Designing an antibody against a putative gamma-glutamylcyclotransferase

One loop tyrosine, touched by both chains of the starting antibody Fv, marks this site on a putative gamma-glutamylcyclotransferase from Flavobacteriaceae. All the structures and binding effects that follow are computed, and none has been measured.

Target sequence: MSSIHYIFSYGTLIDDRVQKALFHRSLENTPDVLPGYRIAEKKMYGRYLVVERTGNPQDSVPGYALAVKEEELTIADTYEGESYERITVKLKSGINAWLYVETGSR

Starting design: VH: EVQLQQSGAELVKPGASVKLSCTASGFTITNVDIHWVKQRPEQGLEWIGRIIPKIRLIRYDPKFQGKATITADTSSNSAYLQVSSLTSEDTAVYYCARQMHHFNLMDYWGQGTSVTVSS VL: DIQMTQTTSSLSASLGDRVTISCRASQDINNFLNWYQQKPDGTVKLLIYYAKLLASGVPSRFSGSGSGTDYSLTISNLEQEDVATYFCQQVFSSLYTFGGGTKLEIK

The predicted pose of the binder on its target:
Amino acid sequence: MSSIHYIFSYGTLIDDRVQKALFHRSLENTPDVLPGYRIAEKKMYGRYLVVERTGNPQDSVPGYALAVKEEELTIADTYEGESYERITVKLKSGINAWLYVETGSR
Amino acid sequence: EVQLQQSGAELVKPGASVKLSCTASGFTITNVDIHWVKQRPEQGLEWIGRIIPKIRLIRYDPKFQGKATITADTSSNSAYLQVSSLTSEDTAVYYCARQMHHFNLMDYWGQGTSVTVSS
Amino acid sequence: DIQMTQTTSSLSASLGDRVTISCRASQDINNFLNWYQQKPDGTVKLLIYYAKLLASGVPSRFSGSGSGTDYSLTISNLEQEDVATYFCQQVFSSLYTFGGGTKLEIK
Repeated sequence: MSSIHYIFSYGTLIDDRVQKALFHRSLENTPDVLPGYRIAEKKMYGRYLVVERTGNPQDSVPGYALAVKEEELTIADTYEGESYERITVKLKSGINAWLYVETGSR
Repeated sequence: EVQLQQSGAELVKPGASVKLSCTASGFTITNVDIHWVKQRPEQGLEWIGRIIPKIRLIRYDPKFQGKATITADTSSNSAYLQVSSLTSEDTAVYYCARQMHHFNLMDYWGQGTSVTVSS
Repeated sequence: DIQMTQTTSSLSASLGDRVTISCRASQDINNFLNWYQQKPDGTVKLLIYYAKLLASGVPSRFSGSGSGTDYSLTISNLEQEDVATYFCQQVFSSLYTFGGGTKLEIK
């Protein structure tokens, strides 16, 4: 029995061609919303965008829950890079999903 | 400081090819996608395609398949657009822009390169 | 592919005005809609992403709204620096597409 995990994404992991390049298959993408988070800009080591928790239920980030196998999580980690790490969040639908955040921001 | 520096203006003859460059500073291109966008005189923006160097993935709009070739060279931190078999329809400003993997958006744009195809 | 339509190609308004620029997608794009500003000198900047989120450094007089197929960019308290062409872009599919643009002038 293989474990199903969800990655919440709002970037290139949603793209079918990216999924095929990484996982050698298309994933099941389900639209969802991450409440209590916003997108912020960080300037350390160059400008880039991250998500950060605000605790405000009016803040939200739209995206997709991507259904992955447990062994595929390592592939996603490599693609997202060492500047990001995974944490568990609850989506608006009630699904528990992995979210990539800036390393060290837990 | 994040920058995308594009090569200078080109005046070229019909039937030739042109290769445009886009050099990144303040970040490495292996960690982003690079997009190319065309704008003909007094016209809107047309998405040509993108390259994701980290996974060697290139995607083109079907209108540009066979017309445009996108490449990247990580050793020079640069992306390139080659436009072949030039016609007057290829007279345009060509922009490069970056996309970070986590977000479907183009957050930094180069200054554009003007290409004029003239007989 | 997904077609993006901006029905107003040009718009003239006065300083201090509130203007709204519309964008329609040929299908539901789930708020995967960005807005860009192109200044007369050709400089392009991201303004709004995912329909409603303000990019860093963009004045709060800019706002985005809409969902599904219908989206809008609103500029309140119009300033001279807002003279530009405004483009919507869908990023829902892997083939990104732009609207035709709306040129804004101050009369």

Numbering runs sequentially along each chain. The tyrosine is target Tyr10, and heavy-chain CDR-H3 runs alongside it and the neighbouring Gly11 and Thr12. Each variant is built on, and compared with, the working design, meaning the best so far.

What happens with heavy-chain Arg98Gly and light-chain Ser56Phe?

Prediction: The variant ranks far worse. Arg98 in CDR-H3 had hydrogen-bonded to the backbone of target Arg47, and Ser56 in CDR-L2 to target Glu41. Neither new side chain can make such a bond, but the variant cannot be placed reliably on the target, so the cause is uncertain.

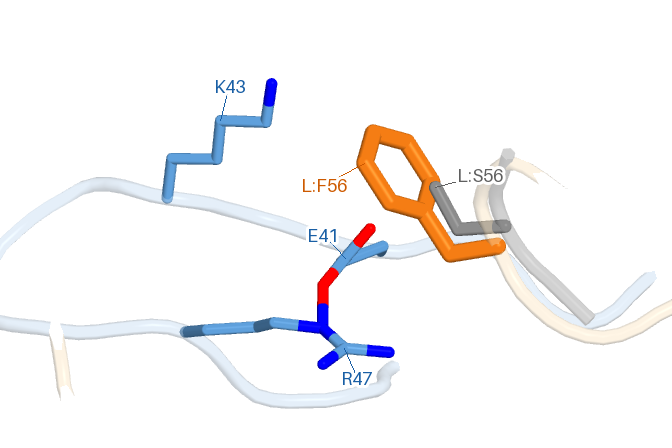
Light-chain Ser56Phe, overlaid on the earlier pose, with the old side chain gray, the new one orange and target Glu41, Lys43 and Arg47 blue. The close-ups each come from a single predicted structure, whose polar contacts are dashed; the text goes by what most predictions agree on, which may be fewer bonds.

How do heavy-chain Asn31Ser, Asp33Phe and Met100Glu fare?

Prediction: Together they are expected to impair binding severely. In CDR-H1, Asn31 had no stable contact and Asp33 only grazed target Thr12, while Met100 in CDR-H3 lay against target Tyr48. A charge may suit that aromatic surface poorly, though again no trustworthy pose emerges to show it.

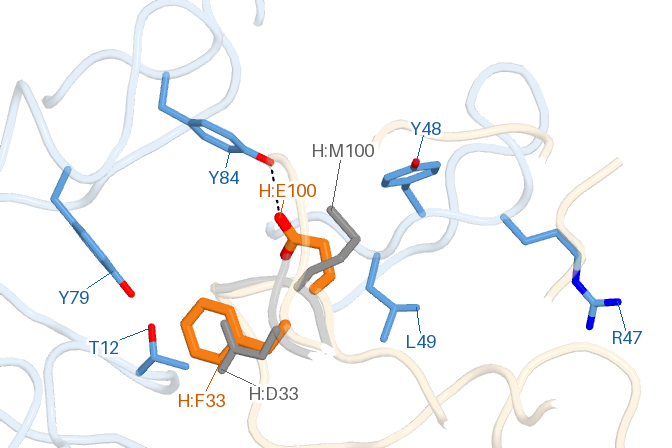
Heavy-chain Met100Glu and Asp33Phe with target Thr12, Tyr48 and Leu49.

What about heavy-chain Gly26Ser, Met100Ile and Phe103Leu?

Prediction: This set ranks much worse. Position 26 stays marginal, and Ile100 adds target Leu49 to its Tyr48 contact. Phe103 in CDR-H3 had nestled among target Tyr10, Ile39, Leu49 and Val50, and leucine misses Val50. Light-chain Phe32 also leaves target Tyr10 and Gly63. Looser hydrophobic packing is a plausible cause, but no swap is isolated.

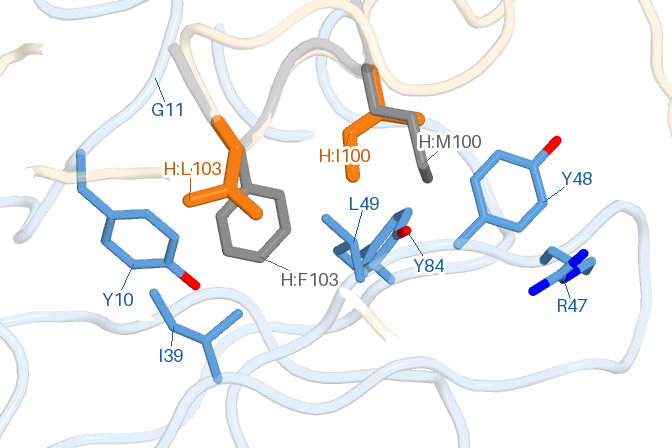
Heavy-chain Phe103Leu and Met100Ile with target Tyr10, Ile39, Tyr48 and Leu49.

What does heavy-chain His101Arg do alone?

Prediction: It ranks worse. Like histidine, arginine at this CDR-H3 position uses its backbone to hydrogen-bond with target Thr12 and rests against target Tyr79. Nearby, however, heavy-chain Asn104 loses its backbone bond to target Tyr10, and heavy-chain Ile55 leaves target Val18. The cost may lie in these indirect changes.

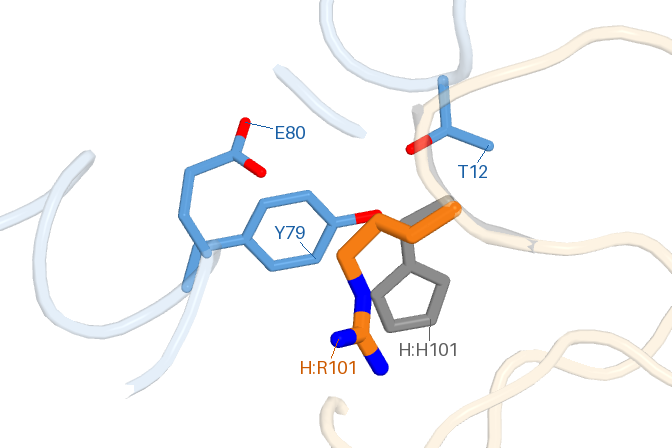
Heavy-chain His101Arg with target Thr12, Tyr79 and Glu80.

How do light-chain Tyr50Glu and Ser94Val compare?

Prediction: Modelled binding is heavily impaired. Tyr50 in CDR-L2 had hydrogen-bonded to the backbone of target Tyr10 and covered Tyr10, Ile39 and Pro62. Glutamate keeps only Pro62, while Val94 in CDR-L3 presses a nonpolar group against target Asp15, which serine only brushed. Either mismatch could contribute.

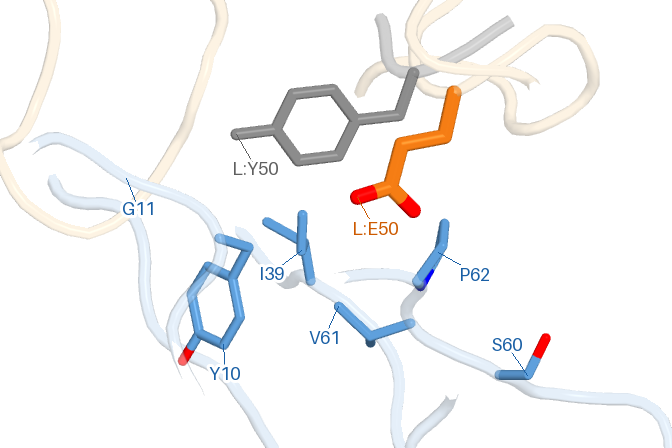
Light-chain Tyr50Glu with target Tyr10, Ile39 and Pro62.

What follows from heavy-chain His101Asn?

Prediction: The swap is predicted to impair binding. Asparagine retains the bonds to target Thr12 and the contact with Tyr79. Yet heavy-chain Lys54 loses its bond to the backbone of target Thr78, and heavy-chain Asn104 again lets go of target Tyr10, suggesting a subtle shift of the loop.

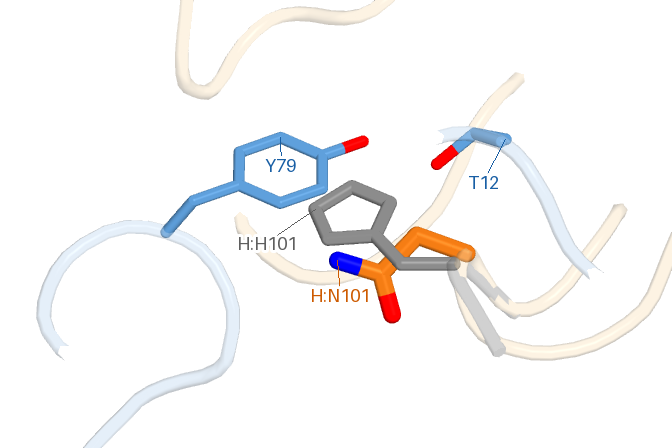
Heavy-chain His101Asn with target Thr12 and Tyr79.

What if heavy-chain His101Arg and His102Gln are combined with light-chain Ser94Gly?

Prediction: The combination ranks better and becomes the working design. Arg101 now hydrogen-bonds to the backbone of target Tyr79. Gln102 preserves histidine's bonds to target Gly11 and Glu80 and adds one to Tyr84, as a flexible amide that both donates and accepts can do. Gly94 hardly meets target Asp15. Since arginine alone ranked worse, the gain seems to need one or both companion swaps.

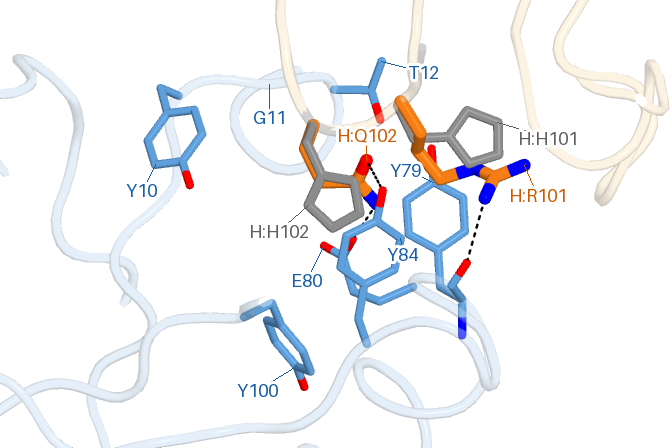
Heavy-chain His102Gln and His101Arg with target Gly11, Thr12, Tyr79, Glu80 and Tyr84.

How do heavy-chain Arg50Lys and light-chain Tyr49Phe and Tyr50Trp fare?

Prediction: They rank far worse. The pose shifts, and the CDR-H2 salt bridge from heavy-chain position 50 moves from target Asp15 to Glu82. Light-chain framework position 49 loses target Ile39, and Trp50 lands on target Tyr79, abandoning Tyr10, Ile39 and Pro62. Swaps that look conservative can together relocate a binder.

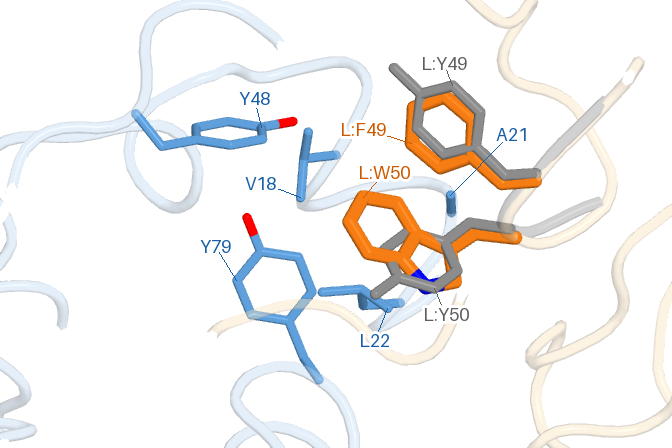
Light-chain Tyr50Trp and Tyr49Phe, with the old binder overlaid on the new pose, near target Tyr48 and Tyr79.

What comes of heavy-chain Arg101Ser and Phe103Met with light-chain Leu53Ser?

Prediction: The ranking is about level, and the working design stays. Ser101 gives up the bond to target Tyr79 but keeps those to Thr12, which need no particular side chain. Met103 contacts target Tyr10, Ile39 and Leu49 without Val50, so losing Val50 cannot by itself explain the leucine variant. Ser53 in CDR-L2 sheds only a faint touch on target Ile39.

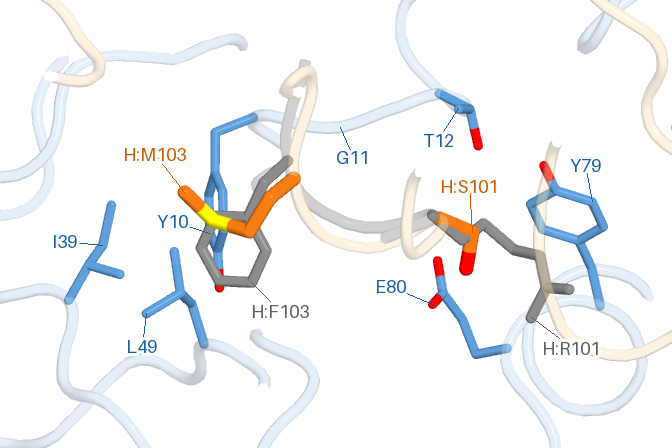
Heavy-chain Phe103Met and Arg101Ser with target Tyr10, Thr12, Ile39, Leu49 and Tyr79.

What about heavy-chain Asn104Asp with light-chain Asn30Tyr and Leu53Ile?

Prediction: Computed binding suffers greatly. Asn104 had hydrogen-bonded to the backbones of target Tyr10 and Thr12, whereas aspartate, whose side chain cannot donate a hydrogen bond, merely contacts Gly11. In CDR-L1, Tyr30 exchanges a bond to target Tyr64 for contact with Pro31. Position 53 remains peripheral, so the lost polar contacts are the likelier cause.

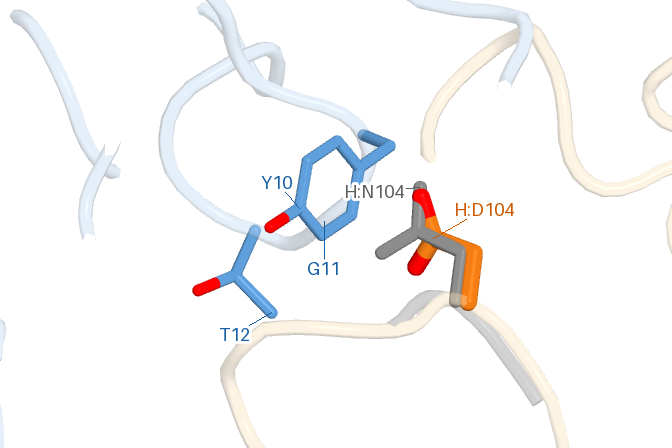
Heavy-chain Asn104Asp with target Tyr10, Gly11 and Thr12.

How do heavy-chain Arg50Lys and Phe103Gln perform with light-chain Tyr49Asn?

Prediction: The variant ranks much worse. Lys50 forfeits the salt bridge to target Asp15, Gln103 loses target Ile39 and Val50, and Asn49 scarcely reaches Ile39. Polar amides are probably poor partners for this hydrophobic patch, although the missing salt bridge could matter as much.

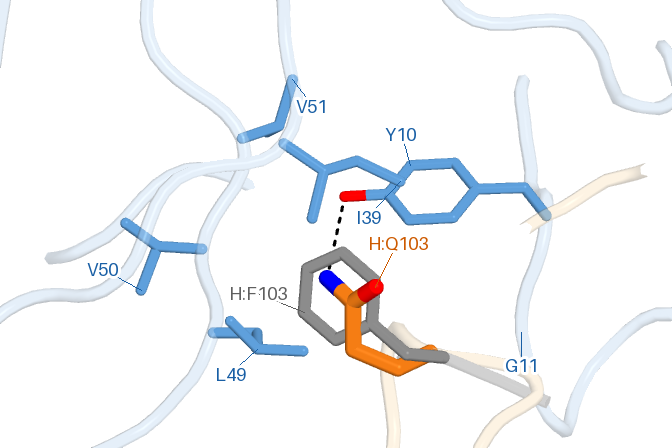
Heavy-chain Phe103Gln with target Tyr10, Ile39, Leu49 and Val50.

What does heavy-chain Met100Leu do?

Prediction: It leaves the ranking essentially unchanged and is not kept. Leucine covers target Tyr48 and Leu49 as methionine does, a fair hydrophobic exchange. Heavy-chain Asn104 loses its backbone bond to target Tyr10 here too, so that loss does not always carry a penalty.

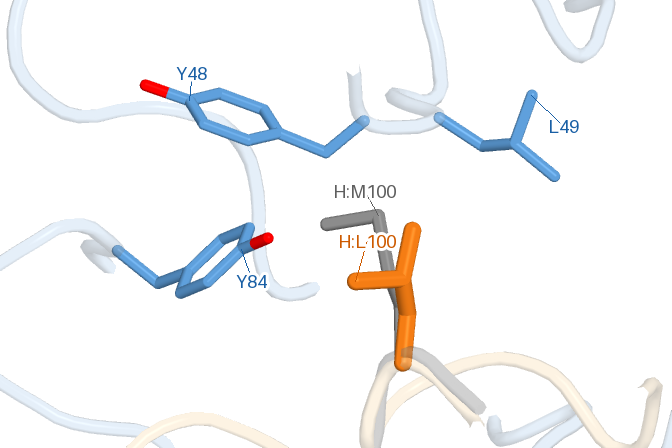
Heavy-chain Met100Leu with target Tyr48, Leu49 and Tyr84.

What happens with light-chain Ser56Gly and Gly94Leu?

Prediction: The pair is predicted to impair binding sharply. Gly56 still bonds to target Glu41 through its backbone but loses serine's side-chain contact. Leu94 sits against target Asp15, as valine did, and light-chain Phe32 slips off target Tyr10. Nonpolar bulk beside the carboxylate may be unwelcome, though neither swap at position 94 appears alone.

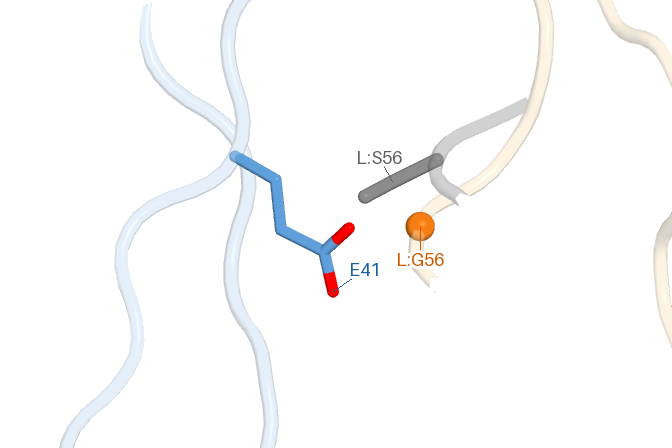
Light-chain Ser56Gly with target Glu41.

And heavy-chain Leu105Ile?

Prediction: It is predicted to improve binding and joins the working design. Both residues at this CDR-H3 position contact target Leu49, so the contacts do not explain the gain. Branching closer to the backbone might help shape the loop.

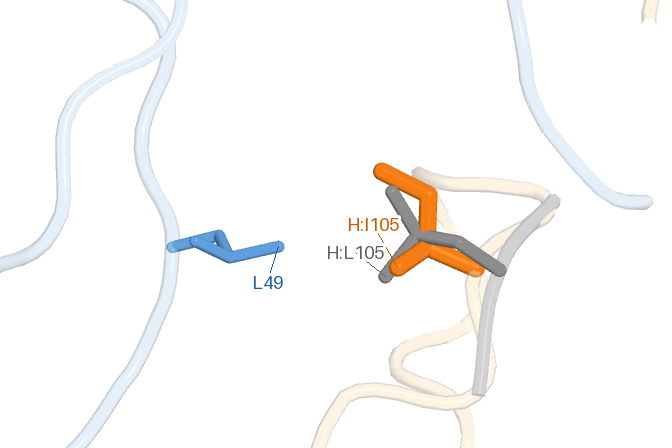
Heavy-chain Leu105Ile with target Leu49.

How do heavy-chain Gln99Asn, Met100Val and Phe103Trp compare?

Prediction: They rank far worse. Position 99 stays at the fringe of target Thr12, and the shorter Val100 loses target Leu49. Trp103 trades target Val50 for Val51 and bonds to the Leu49 backbone, but heavy-chain Asn104 loses its bonds to target Tyr10 and Thr12, and heavy-chain Arg59 its salt bridge to target Asp15. The larger ring may displace the loop, though it is not tested alone.

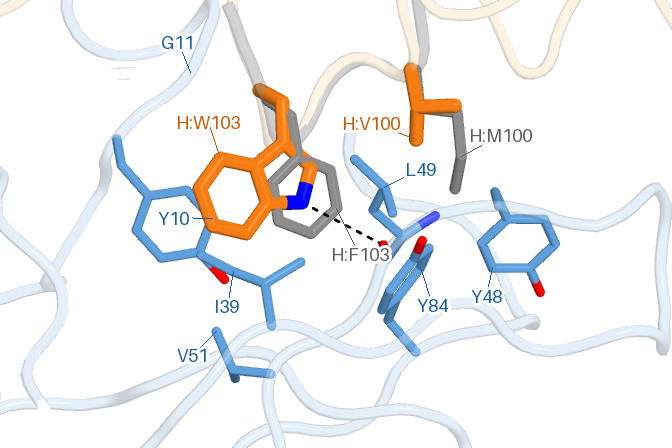
Heavy-chain Phe103Trp and Met100Val with target Tyr10, Ile39, Tyr48, Leu49 and Val51.

What do light-chain Leu53Ser and Phe92Glu bring?

Prediction: The pair ranks better, and both swaps are carried forward. Phe92 in CDR-L3 only skimmed target Tyr64, whereas glutamate lies against it and hydrogen-bonds to it, a natural pairing of carboxylate and hydroxyl. Light-chain Asn30 switches its bond from Tyr64 to the backbone of target Gly63, and heavy-chain Gln102 loses its bond to target Tyr84. Ser53 makes no lasting contact, so Glu92 is the more obvious contributor, though the credit cannot be separated.

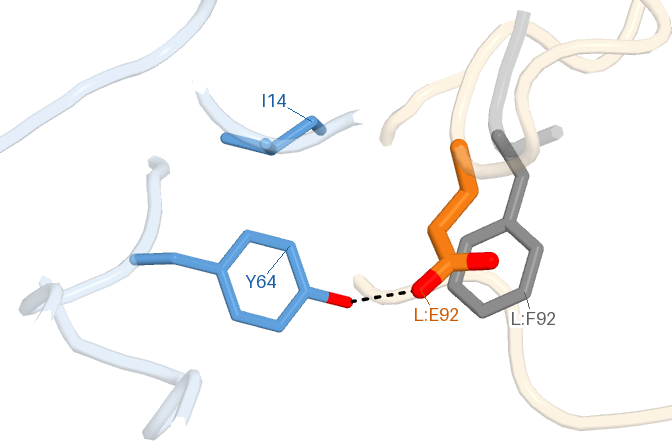
Light-chain Phe92Glu with target Ile14 and Tyr64.

What about heavy-chain Arg101His with light-chain Val91Thr and Glu92Asn?

Prediction: Expected binding hardly moves, and the working design is retained. His101 drops arginine's bonds to the backbones of target Tyr79 and Glu80, while heavy-chain Gln102 gains one to the Glu80 backbone. Position 91 still only brushes target Ile14. Asn92 preserves the bond to target Tyr64, suggesting that a negative charge is not essential there.

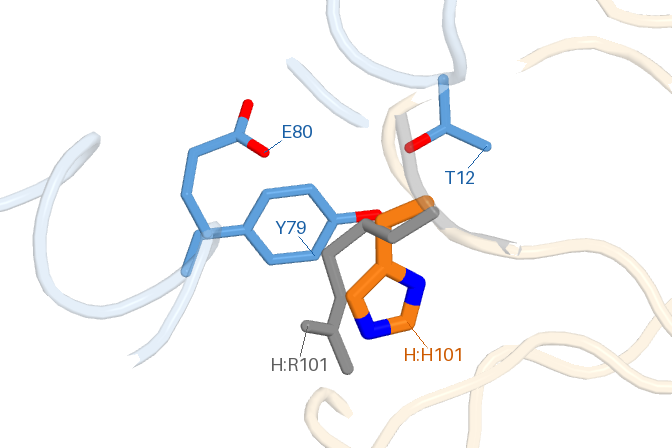
Heavy-chain Arg101His with target Thr12, Tyr79 and Glu80.

The best design overall carries heavy-chain His101Arg, His102Gln and Leu105Ile with light-chain Leu53Ser, Phe92Glu and Ser94Gly. It ranks far better than the start, and its interface is predicted with confidence.

Final design: VH: EVQLQQSGAELVKPGASVKLSCTASGFTITNVDIHWVKQRPEQGLEWIGRIIPKIRLIRYDPKFQGKATITADTSSNSAYLQVSSLTSEDTAVYYCARQMRQFNIMDYWGQGTSVTVSS VL: DIQMTQTTSSLSASLGDRVTISCRASQDINNFLNWYQQKPDGTVKLLIYYAKSLASGVPSRFSGSGSGTDYSLTISNLEQEDVATYFCQQVESGLYTFGGGTKLEIK

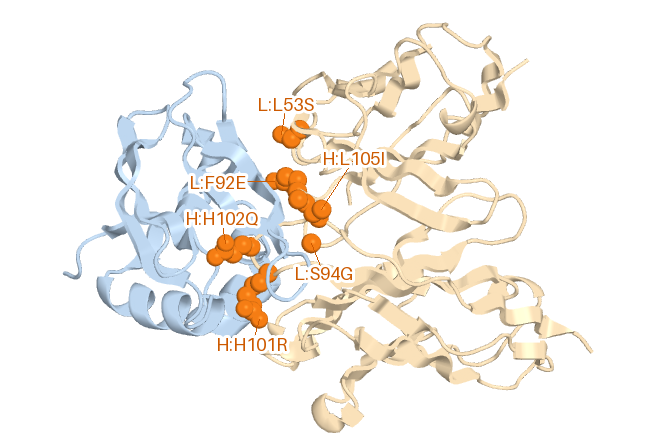
The whole final complex, with the target pale blue, the binder pale orange and side chains that differ from the start as orange spheres.

The predictions favor a binder whose CDR-H3 backbone, at heavy-chain positions 101, 102 and 104, pairs with target Tyr10 to Thr12. Position 101 accepts arginine, histidine or serine alongside Gln102, which reaches target Glu80, and asparagine is the supported choice at 104. For the hydrophobic surface of target Tyr10, Ile39, Tyr48 and Leu49, they favor heavy-chain methionine or leucine at 100, phenylalanine or possibly methionine at 103 and isoleucine at 105, with light-chain Phe32, Tyr49 and Tyr50 retained.

Around the rim, the favored designs keep heavy-chain Arg50 by target Asp15, heavy-chain Arg98 by the target Arg47 backbone and light-chain Ser56 by target Glu41, and offer target Tyr64 a polar partner at light-chain 92. The predictions disfavor charged or polar groups on the hydrophobic patch, tryptophan at heavy-chain 103 or light-chain 50, and nonpolar bulk at light-chain 94. These cautions come from combined swaps, so each is an inference.